A glutamate sits at the start of an acidic, glycine-rich loop in the target, the FAD-binding FR-type domain of the flavohemoprotein from Xylella fastidiosa. That loop and the strands beside it form the site for a nanobody. Structures and outcomes here are computed rather than measured, so every statement about binding is a prediction drawn from a modelled interface.

Target sequence: IHWRRFVISKRIPESETITSFMLHPEDGGPVVPHQAGQYLTFRFDAAGMPGMKRNYSISCGPNSDHYRITVKREHGTGASAFLHDQAKVGTIIECTPPVGDFFLP

Starting nanobody: EVQLVESGGGLVQPGGSLTLSCAASGSISSFSSLAWYRQAPGKKRELVAGIFGGRLIIYMDSVKGRFTISRDNAKNSVYLQMNSLRAEDTAVYYCAASAKLSRFYSLDYWGQGTLVTVSS

Structure prediction before any mutation:
Amino acid sequence: IHWRRFVISKRIPESETITSFMLHPEDGGPVVPHQAGQYLTFRFDAAGMPGMKRNYSISCGPNSDHYRITVKREHGTGASAFLHDQAKVGTIIECTPPVGDFFLP
Amino acid sequence: EVQLVESGGGLVQPGGSLTLSCAASGSISSFSSLAWYRQAPGKKRELVAGIFGGRLIIYMDSVKGRFTISRDNAKNSVYLQMNSLRAEDTAVYYCAASAKLSRFYSLDYWGQGTLVTVSS
């Protein structure tokens, strides 16, 4: 499993409690195009939450340039709170390539 | 075999300006990302400004409007123009780059750093 660094390139408020985040690779290379229904697994060790991982569904259409995730802020502290309250355009977050079975026979 | 060498650091008073330069030994057109990072004493290294995927320019919020990243392919250089400097901008500044190769997942090349001190 390879963790890849992404820069948050845009924050898009969707509602009072929901924000979308555009993610571009820090390395500038292409992303693996996802399939519908796939998600990314994020780790938050660098944000001071060692061992915390969360899955967020990819909310944009498949492409080779970027991903978008859409995150509801949950009560209290944790990954969604960090993303909503602390993360800014320019913040680096780490995730896997797209995961999840979508096309099974 | 790619080398990145920063220059232009120094001591400057608050409100002053500096231009940091990063000279590359290879063609910078072969890099997919070019960025400036900084690290203040006791703090983690943080992105200051970057050109990602050749076209996406990102600035950290605290430098937006004061700093400008640019590249000059003919001079094989990347620059950081820093205006309206503040004490909190004091840090070692690093030039970093990623090669235009599939399957790279990190910035592969880093300079040695240049110190910027903003002090009255």

Residues are numbered sequentially along each chain, not by an antibody scheme. In the starting binder, framework Tyr37 hydrogen-bonds to that glutamate, target Glu26. In CDR1, Ser33 hydrogen-bonds to the backbone of target Glu26, Asp27 and Gly28. In CDR2, Phe52 spans target Val7 and Glu26, while Leu56 and Ile58 lie against the target's strands. CDR3 meets target Arg4, Glu26 and Asp27. This design is the initial running best.

The first candidate changes binder Ser32 to Arg, Ser33 to Gln and Phe52 to Met, for a large predicted loss. No reliable pose emerges. Both serines originally hydrogen-bond to the target loop's backbone, and longer side chains may not fit so close, but the three edits cannot be judged separately.

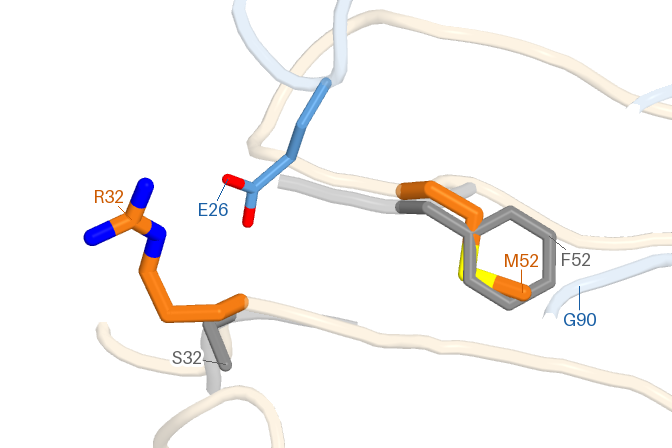
Ser32 to Arg and Phe52 to Met near target Glu26 and Gly90, with the old binder overlaid on the new pose, old side chains gray, new ones orange and target residues blue. Throughout, dashed lines are the polar contacts of just the one model drawn; the text goes by what most predictions agree on, which may be fewer bonds.

Changing Ser98 to Ile and Tyr105 to Arg in CDR3 leaves predicted binding about level. The binder docks differently: position 98 gives up its hydrogen bond to target Asp27 and only grazes target Arg5, Gly90 and Ile92. Binder Arg105 finds no lasting partner, whereas the tyrosine rests on target Arg4. The starting design stays.

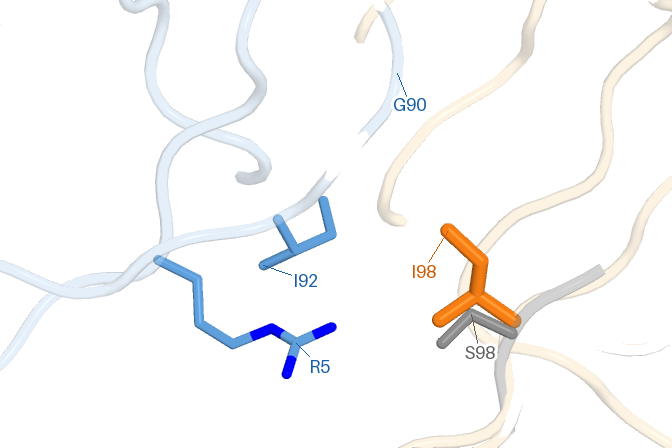
Ser98 to Ile near target Arg5, Gly90 and Ile92, with the old binder overlaid on the new pose.

A single CDR1 edit, Ser32 to Asn, brings a predicted gain. Asparagine still lies against target Gly28 but drops the hydrogen bond to the target's Asp27 backbone, and binder Ser33 loses its bond to Gly28. These contacts do not explain the improvement. Asn32 joins the running best.

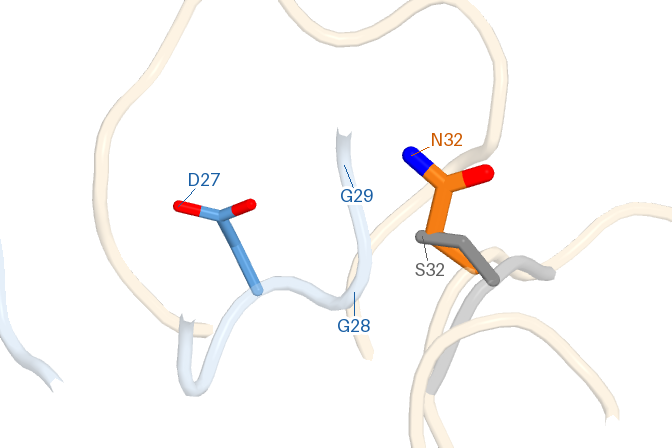
Ser32 to Asn beside target Asp27, Gly28 and Gly29.

Gly53 to Arg in CDR2, with Phe104 to Tyr in CDR3, gives a predicted loss. Where glycine only brushes target Gly28, arginine presses against it, hydrogen-bonds to the target's Gly29 backbone and forms a salt bridge with target Asp65. Position 104 trades a faint contact with target Asp27 for one with His2. Ordering and desolvating an arginine may cost more than its contacts repay. Neither edit is kept.

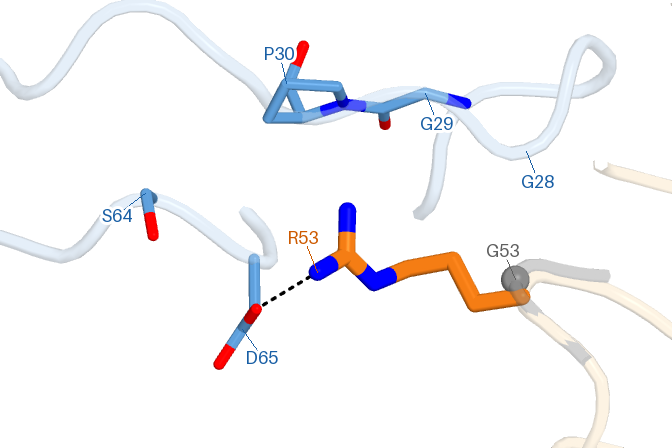
Gly53 to Arg with target Gly28, Gly29 and Asp65.

The next candidate makes binder Ile58 and Ser98 both Leu, and the predicted loss is large. Leu58 still meets target Val7 and Ser9, while Leu98 exchanges a backbone hydrogen bond for packing against target Glu26 and Asp27. The pose shifts, however, and binder Leu47 and Phe52 both leave target Val7. Uncovering that hydrophobic residue may outweigh the new contacts made by CDR1 and CDR3.

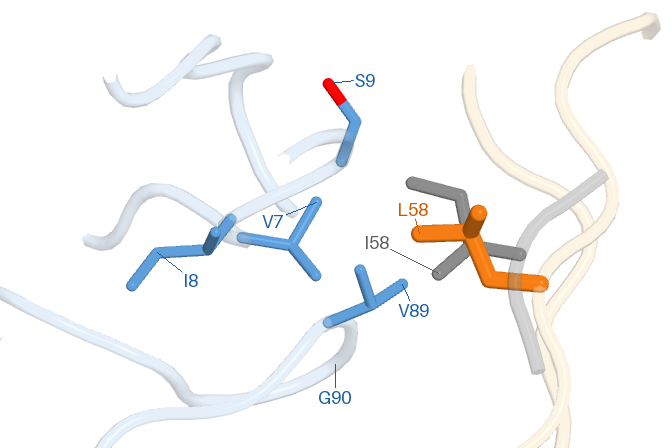
Ile58 to Leu near target Val7, Ile8 and Ser9.

Binder Phe52 to Tyr, Ile58 to Val and Ser98 to Ile together make no appreciable predicted difference. Tyrosine preserves the ring's contacts with target Val7 and Glu26. The shorter Val58 keeps target Ser9 but loses Val7, and Ile98 lies against target Glu26 and Asp27. Small benefits and costs may cancel, and the running best is unchanged.

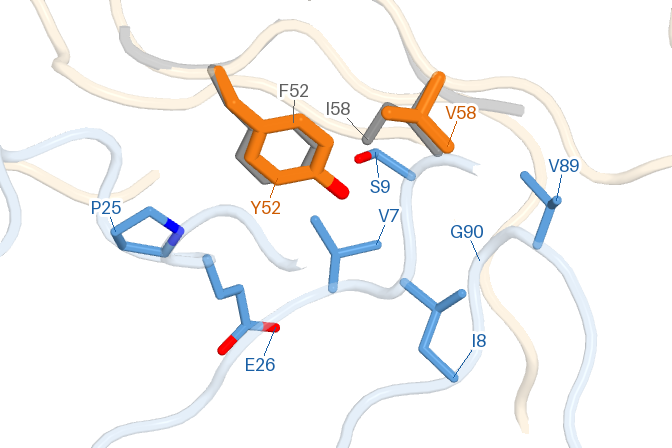
Ile58 to Val and Phe52 to Tyr around target Val7, Ser9 and Glu26.

Pairing Ser98 to Ile with Arg103 to Tyr in CDR3 yields a predicted gain. Ile98 again covers target Glu26 and Asp27, and Tyr103 reaches target Val32, where arginine has no stable contact. Binder Ser33 regains its bond to target Gly28, and binder Lys100 settles on target Asp27, though near the like-charged Arg4. Binder Tyr105 and Leu107 lose their packing. Since the earlier Ile98 candidates come out level, the new aromatic contact plausibly helps, but it is never tested alone. Both edits carry forward.

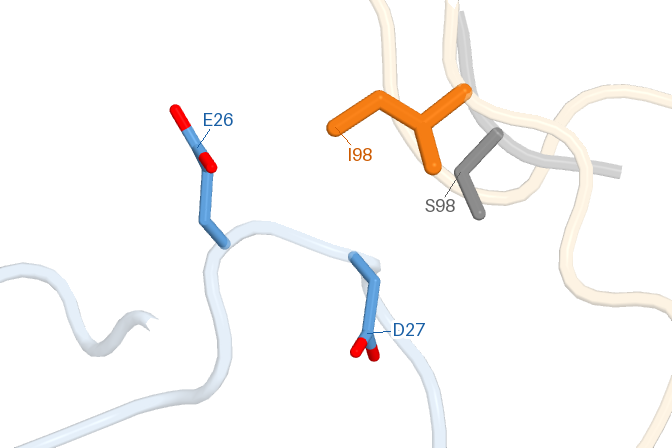
Ser98 to Ile against target Glu26 and Asp27.

With binder Asn32 to His and Phe52 to Asn, a large predicted loss follows, and the binder has no dependable placement. A small amide probably cannot replace the ring across target Val7 and Glu26, although histidine beside target Gly28 could also contribute.

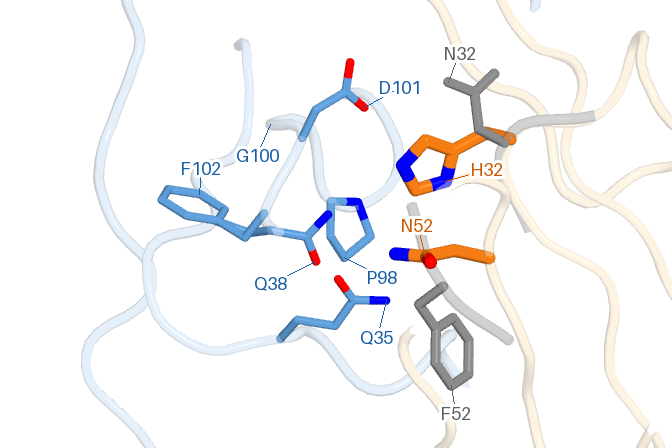
Phe52 to Asn and Asn32 to His near target Gln35, Gln38 and Phe102, with the old binder overlaid on the new pose.

Binder Ile58 to Ser and Ser106 to Lys produce a large predicted loss. The pose is uncertain, so only the old contacts offer guidance. Ile58 covers target Val7 and Ser9, whereas Ser106 hardly reaches target Asp27, which makes the removal of hydrophobic bulk at 58 the likelier cause.

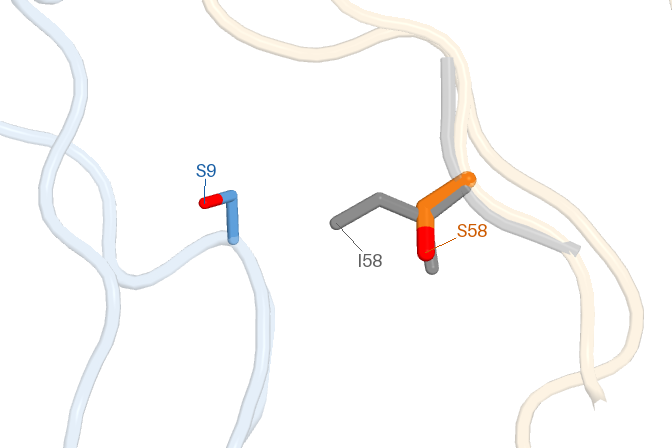
Ile58 to Ser near target Ser9, with the old binder overlaid on the new pose.

On its own, binder Phe52 to Trp causes a large predicted loss, with no convincing pose. Being aromatic is evidently insufficient. The space by target Val7 and Glu26 seems to accept the single ring of phenylalanine or tyrosine but not the broader indole.

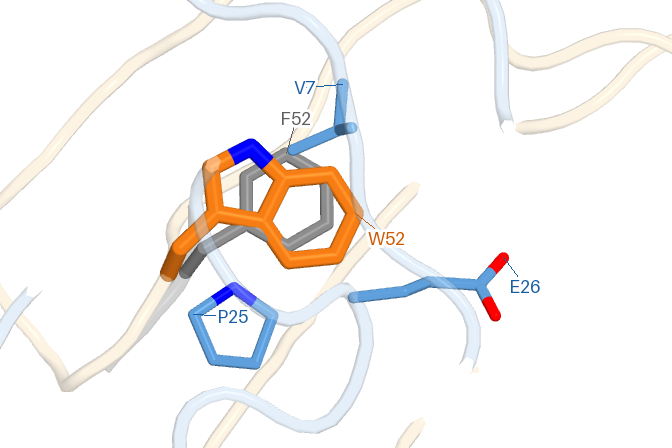
Phe52 to Trp with target Val7, Pro25 and Glu26.

Another candidate combines binder Asn32 to Tyr, Ser33 to Asn and Phe52 to Lys, at a large predicted loss. Its docking is unresolved. The edits add bulk beside target Gly28, replace the hydroxyl that binds the loop backbone and put a charge where the ring meets target Val7. Any of these could be responsible.

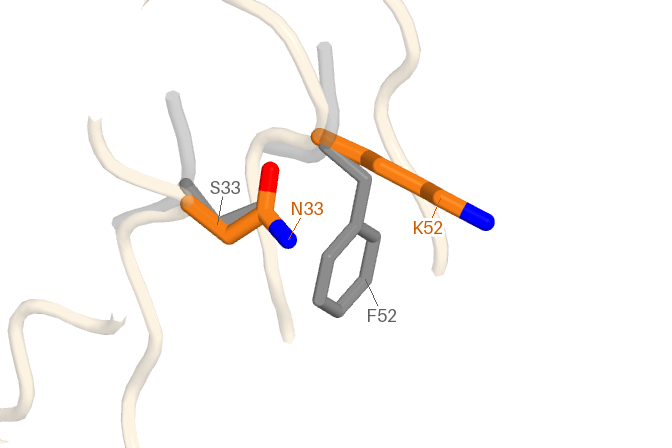
Ser33 to Asn and Phe52 to Lys, with the old binder overlaid on the new pose and no target residue near enough to draw.

Changing binder Ser30 to Gly, Ser33 to Arg and Lys100 to Ala also gives a large predicted loss and no trustworthy pose. Ser30 has no regular contact to lose. Suspicion therefore falls on Ser33, which bonds to the backbone of target Glu26 and Gly28, and Lys100, which forms a salt bridge with target Asp27.

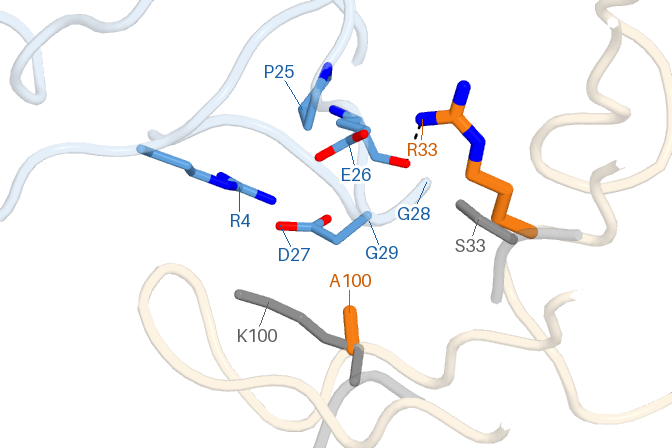
Ser33 to Arg and Lys100 to Ala near target Arg4, Glu26, Asp27 and Gly28.

Leu56 to Gln in CDR2 results in a predicted loss. Both side chains touch target His24, but a polar amide is probably a poorer partner for that ring than an aliphatic group. Elsewhere, binder Asp61 gains contacts with target Lys88 and Val89, while binder Arg45 approaches the like-charged target Arg5 and binder Phe104 leaves target His2.

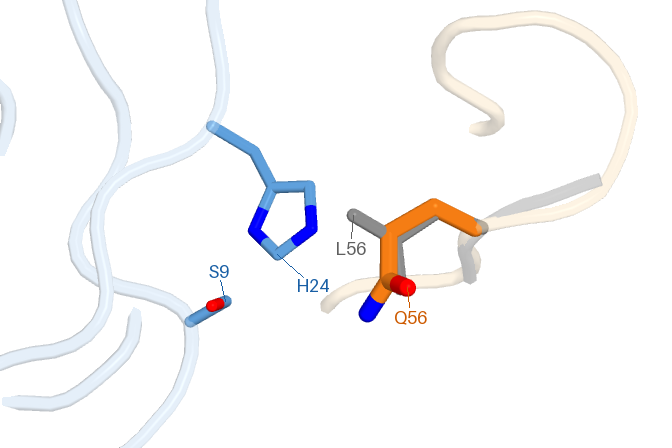
Leu56 to Gln beside target Ser9 and His24.

Binder Ser33 to Ala, with nothing else changed, leads to a large predicted loss. The edit removes only a hydroxyl, yet the binder no longer finds a settled pose. This suggests that the serine's hydrogen bonds to the backbone of target Glu26 and Gly28 anchor the interface.

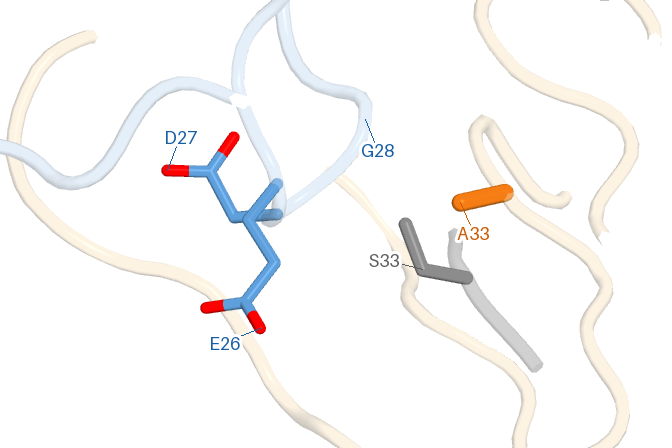
Ser33 to Ala with target Glu26, Asp27 and Gly28.

For binder Phe52 to Lys, Gly53 to Ser and Lys100 to Ala, the predicted loss is again large and the placement unreliable. The candidate removes both the ring on target Val7 and the salt bridge to target Asp27, and adds a side chain near target Gly28. Their separate costs are unknown.

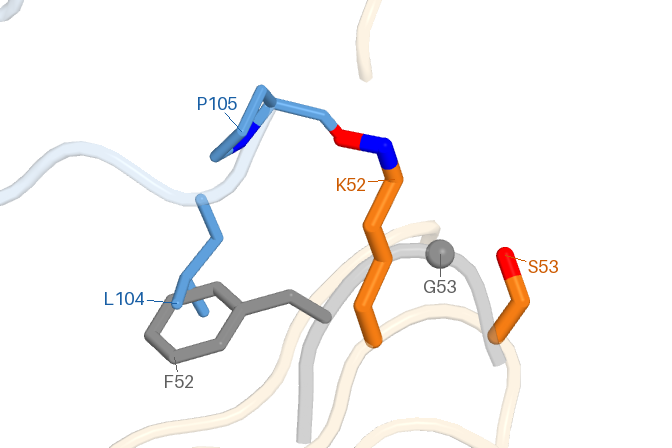
Phe52 to Lys and Gly53 to Ser near target Leu104 and Pro105, with the old binder overlaid on the new pose.

Binder Phe52 to Thr alone incurs a large predicted loss, leaving no well-defined pose. Threonine is probably too short to span target Val7 and Glu26. Taken with tryptophan, it suggests a narrow tolerance for size and shape here.

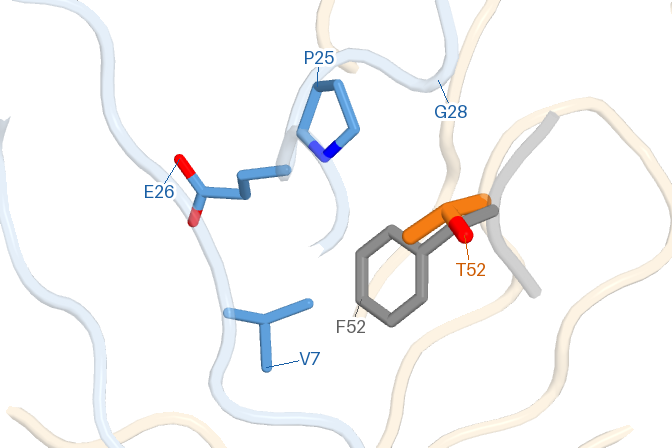
Phe52 to Thr near target Val7, Pro25, Glu26 and Gly28.

Binder Asn32 to Ser, Ile98 to Gly and Tyr103 to Arg amount to a large predicted loss. The replaced side chains touch target Gly28, Glu26, Asp27 and Val32, and no credible pose remains. This candidate differs from the starting design only by Gly98, which suggests that position 98 needs a side chain, either to meet the target loop or to restrain CDR3.

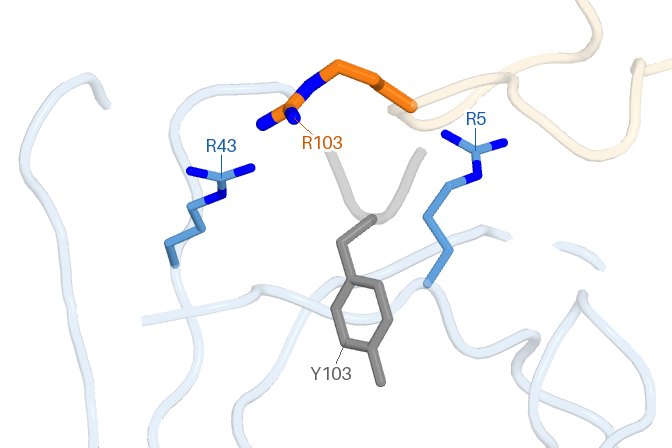
Tyr103 to Arg near target Arg5 and Arg43, with the old binder overlaid on the new pose.

Combining binder Leu56 to Val, Ile98 to His and Ser106 to Lys gives a slight predicted gain. Val56 maintains contact with target His24, and His98 with target Glu26 and Asp27. Position 106 moves from skimming target Asp27 to sitting near the like-charged target Arg5. Binder Arg55 gains a salt bridge to target Asp65, while binder Lys100 loses its bridge to Asp27. No single edit can be credited in this mixed exchange, and all three are kept.

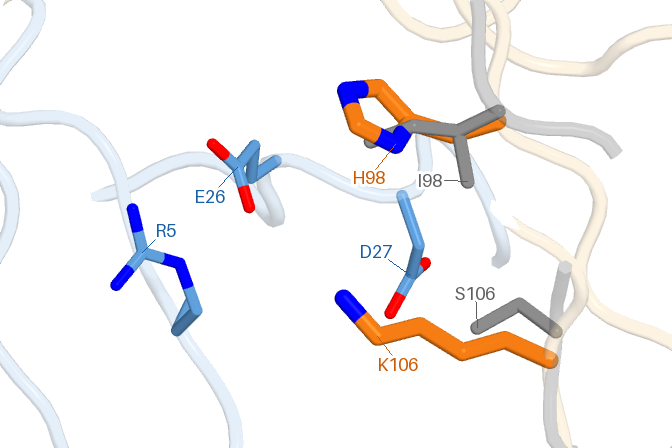
Ile98 to His and Ser106 to Lys with target Arg5, Glu26 and Asp27.

That candidate is the overall best, with a confidently modelled interface and a large predicted gain over the start. It carries Ser32 to Asn, Leu56 to Val, Ser98 to His, Arg103 to Tyr and Ser106 to Lys.

Final nanobody: EVQLVESGGGLVQPGGSLTLSCAASGSISSFNSLAWYRQAPGKKRELVAGIFGGRVIIYMDSVKGRFTISRDNAKNSVYLQMNSLRAEDTAVYYCAAHAKLSYFYKLDYWGQGTLVTVSS

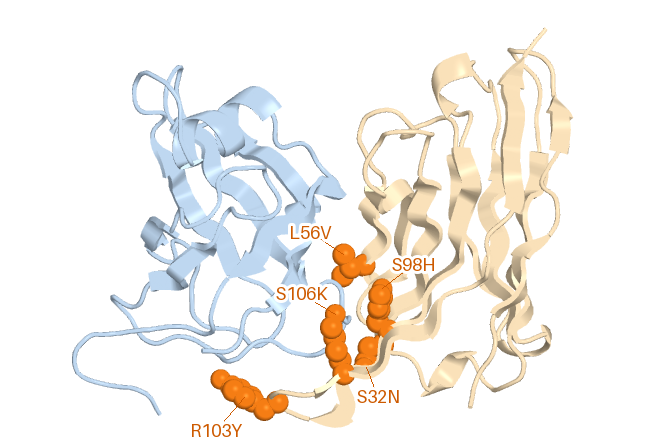
The whole final complex, with the target pale blue, the binder pale orange and side chains that differ from the start as orange spheres.

The predictions favor a binder that holds the target's Glu26 to Gly28 loop with hydrogen bonds and covers nearby Val7 with hydrophobic side chains. The clearest preferences are serine at binder position 33 and a single aromatic ring at 52, where phenylalanine is retained and tyrosine appears tolerated. Binder Tyr37 on target Glu26 and Leu47 on target Val7 support this core, though neither is tested by an edit.

Around it, the predictions favor asparagine at binder position 32 and an aliphatic residue at 56 against target His24. Less certainly, because the evidence comes from combined edits, they favor isoleucine at 58, histidine or isoleucine at 98 along the acidic loop, and tyrosine at 103 against target Val32. They argue against removing the hydroxyl at 33, putting tryptophan or a non-aromatic residue at 52, making 56 or 58 polar, and leaving glycine at 98. Extra contacts, even a salt bridge, do not by themselves ensure a predicted gain.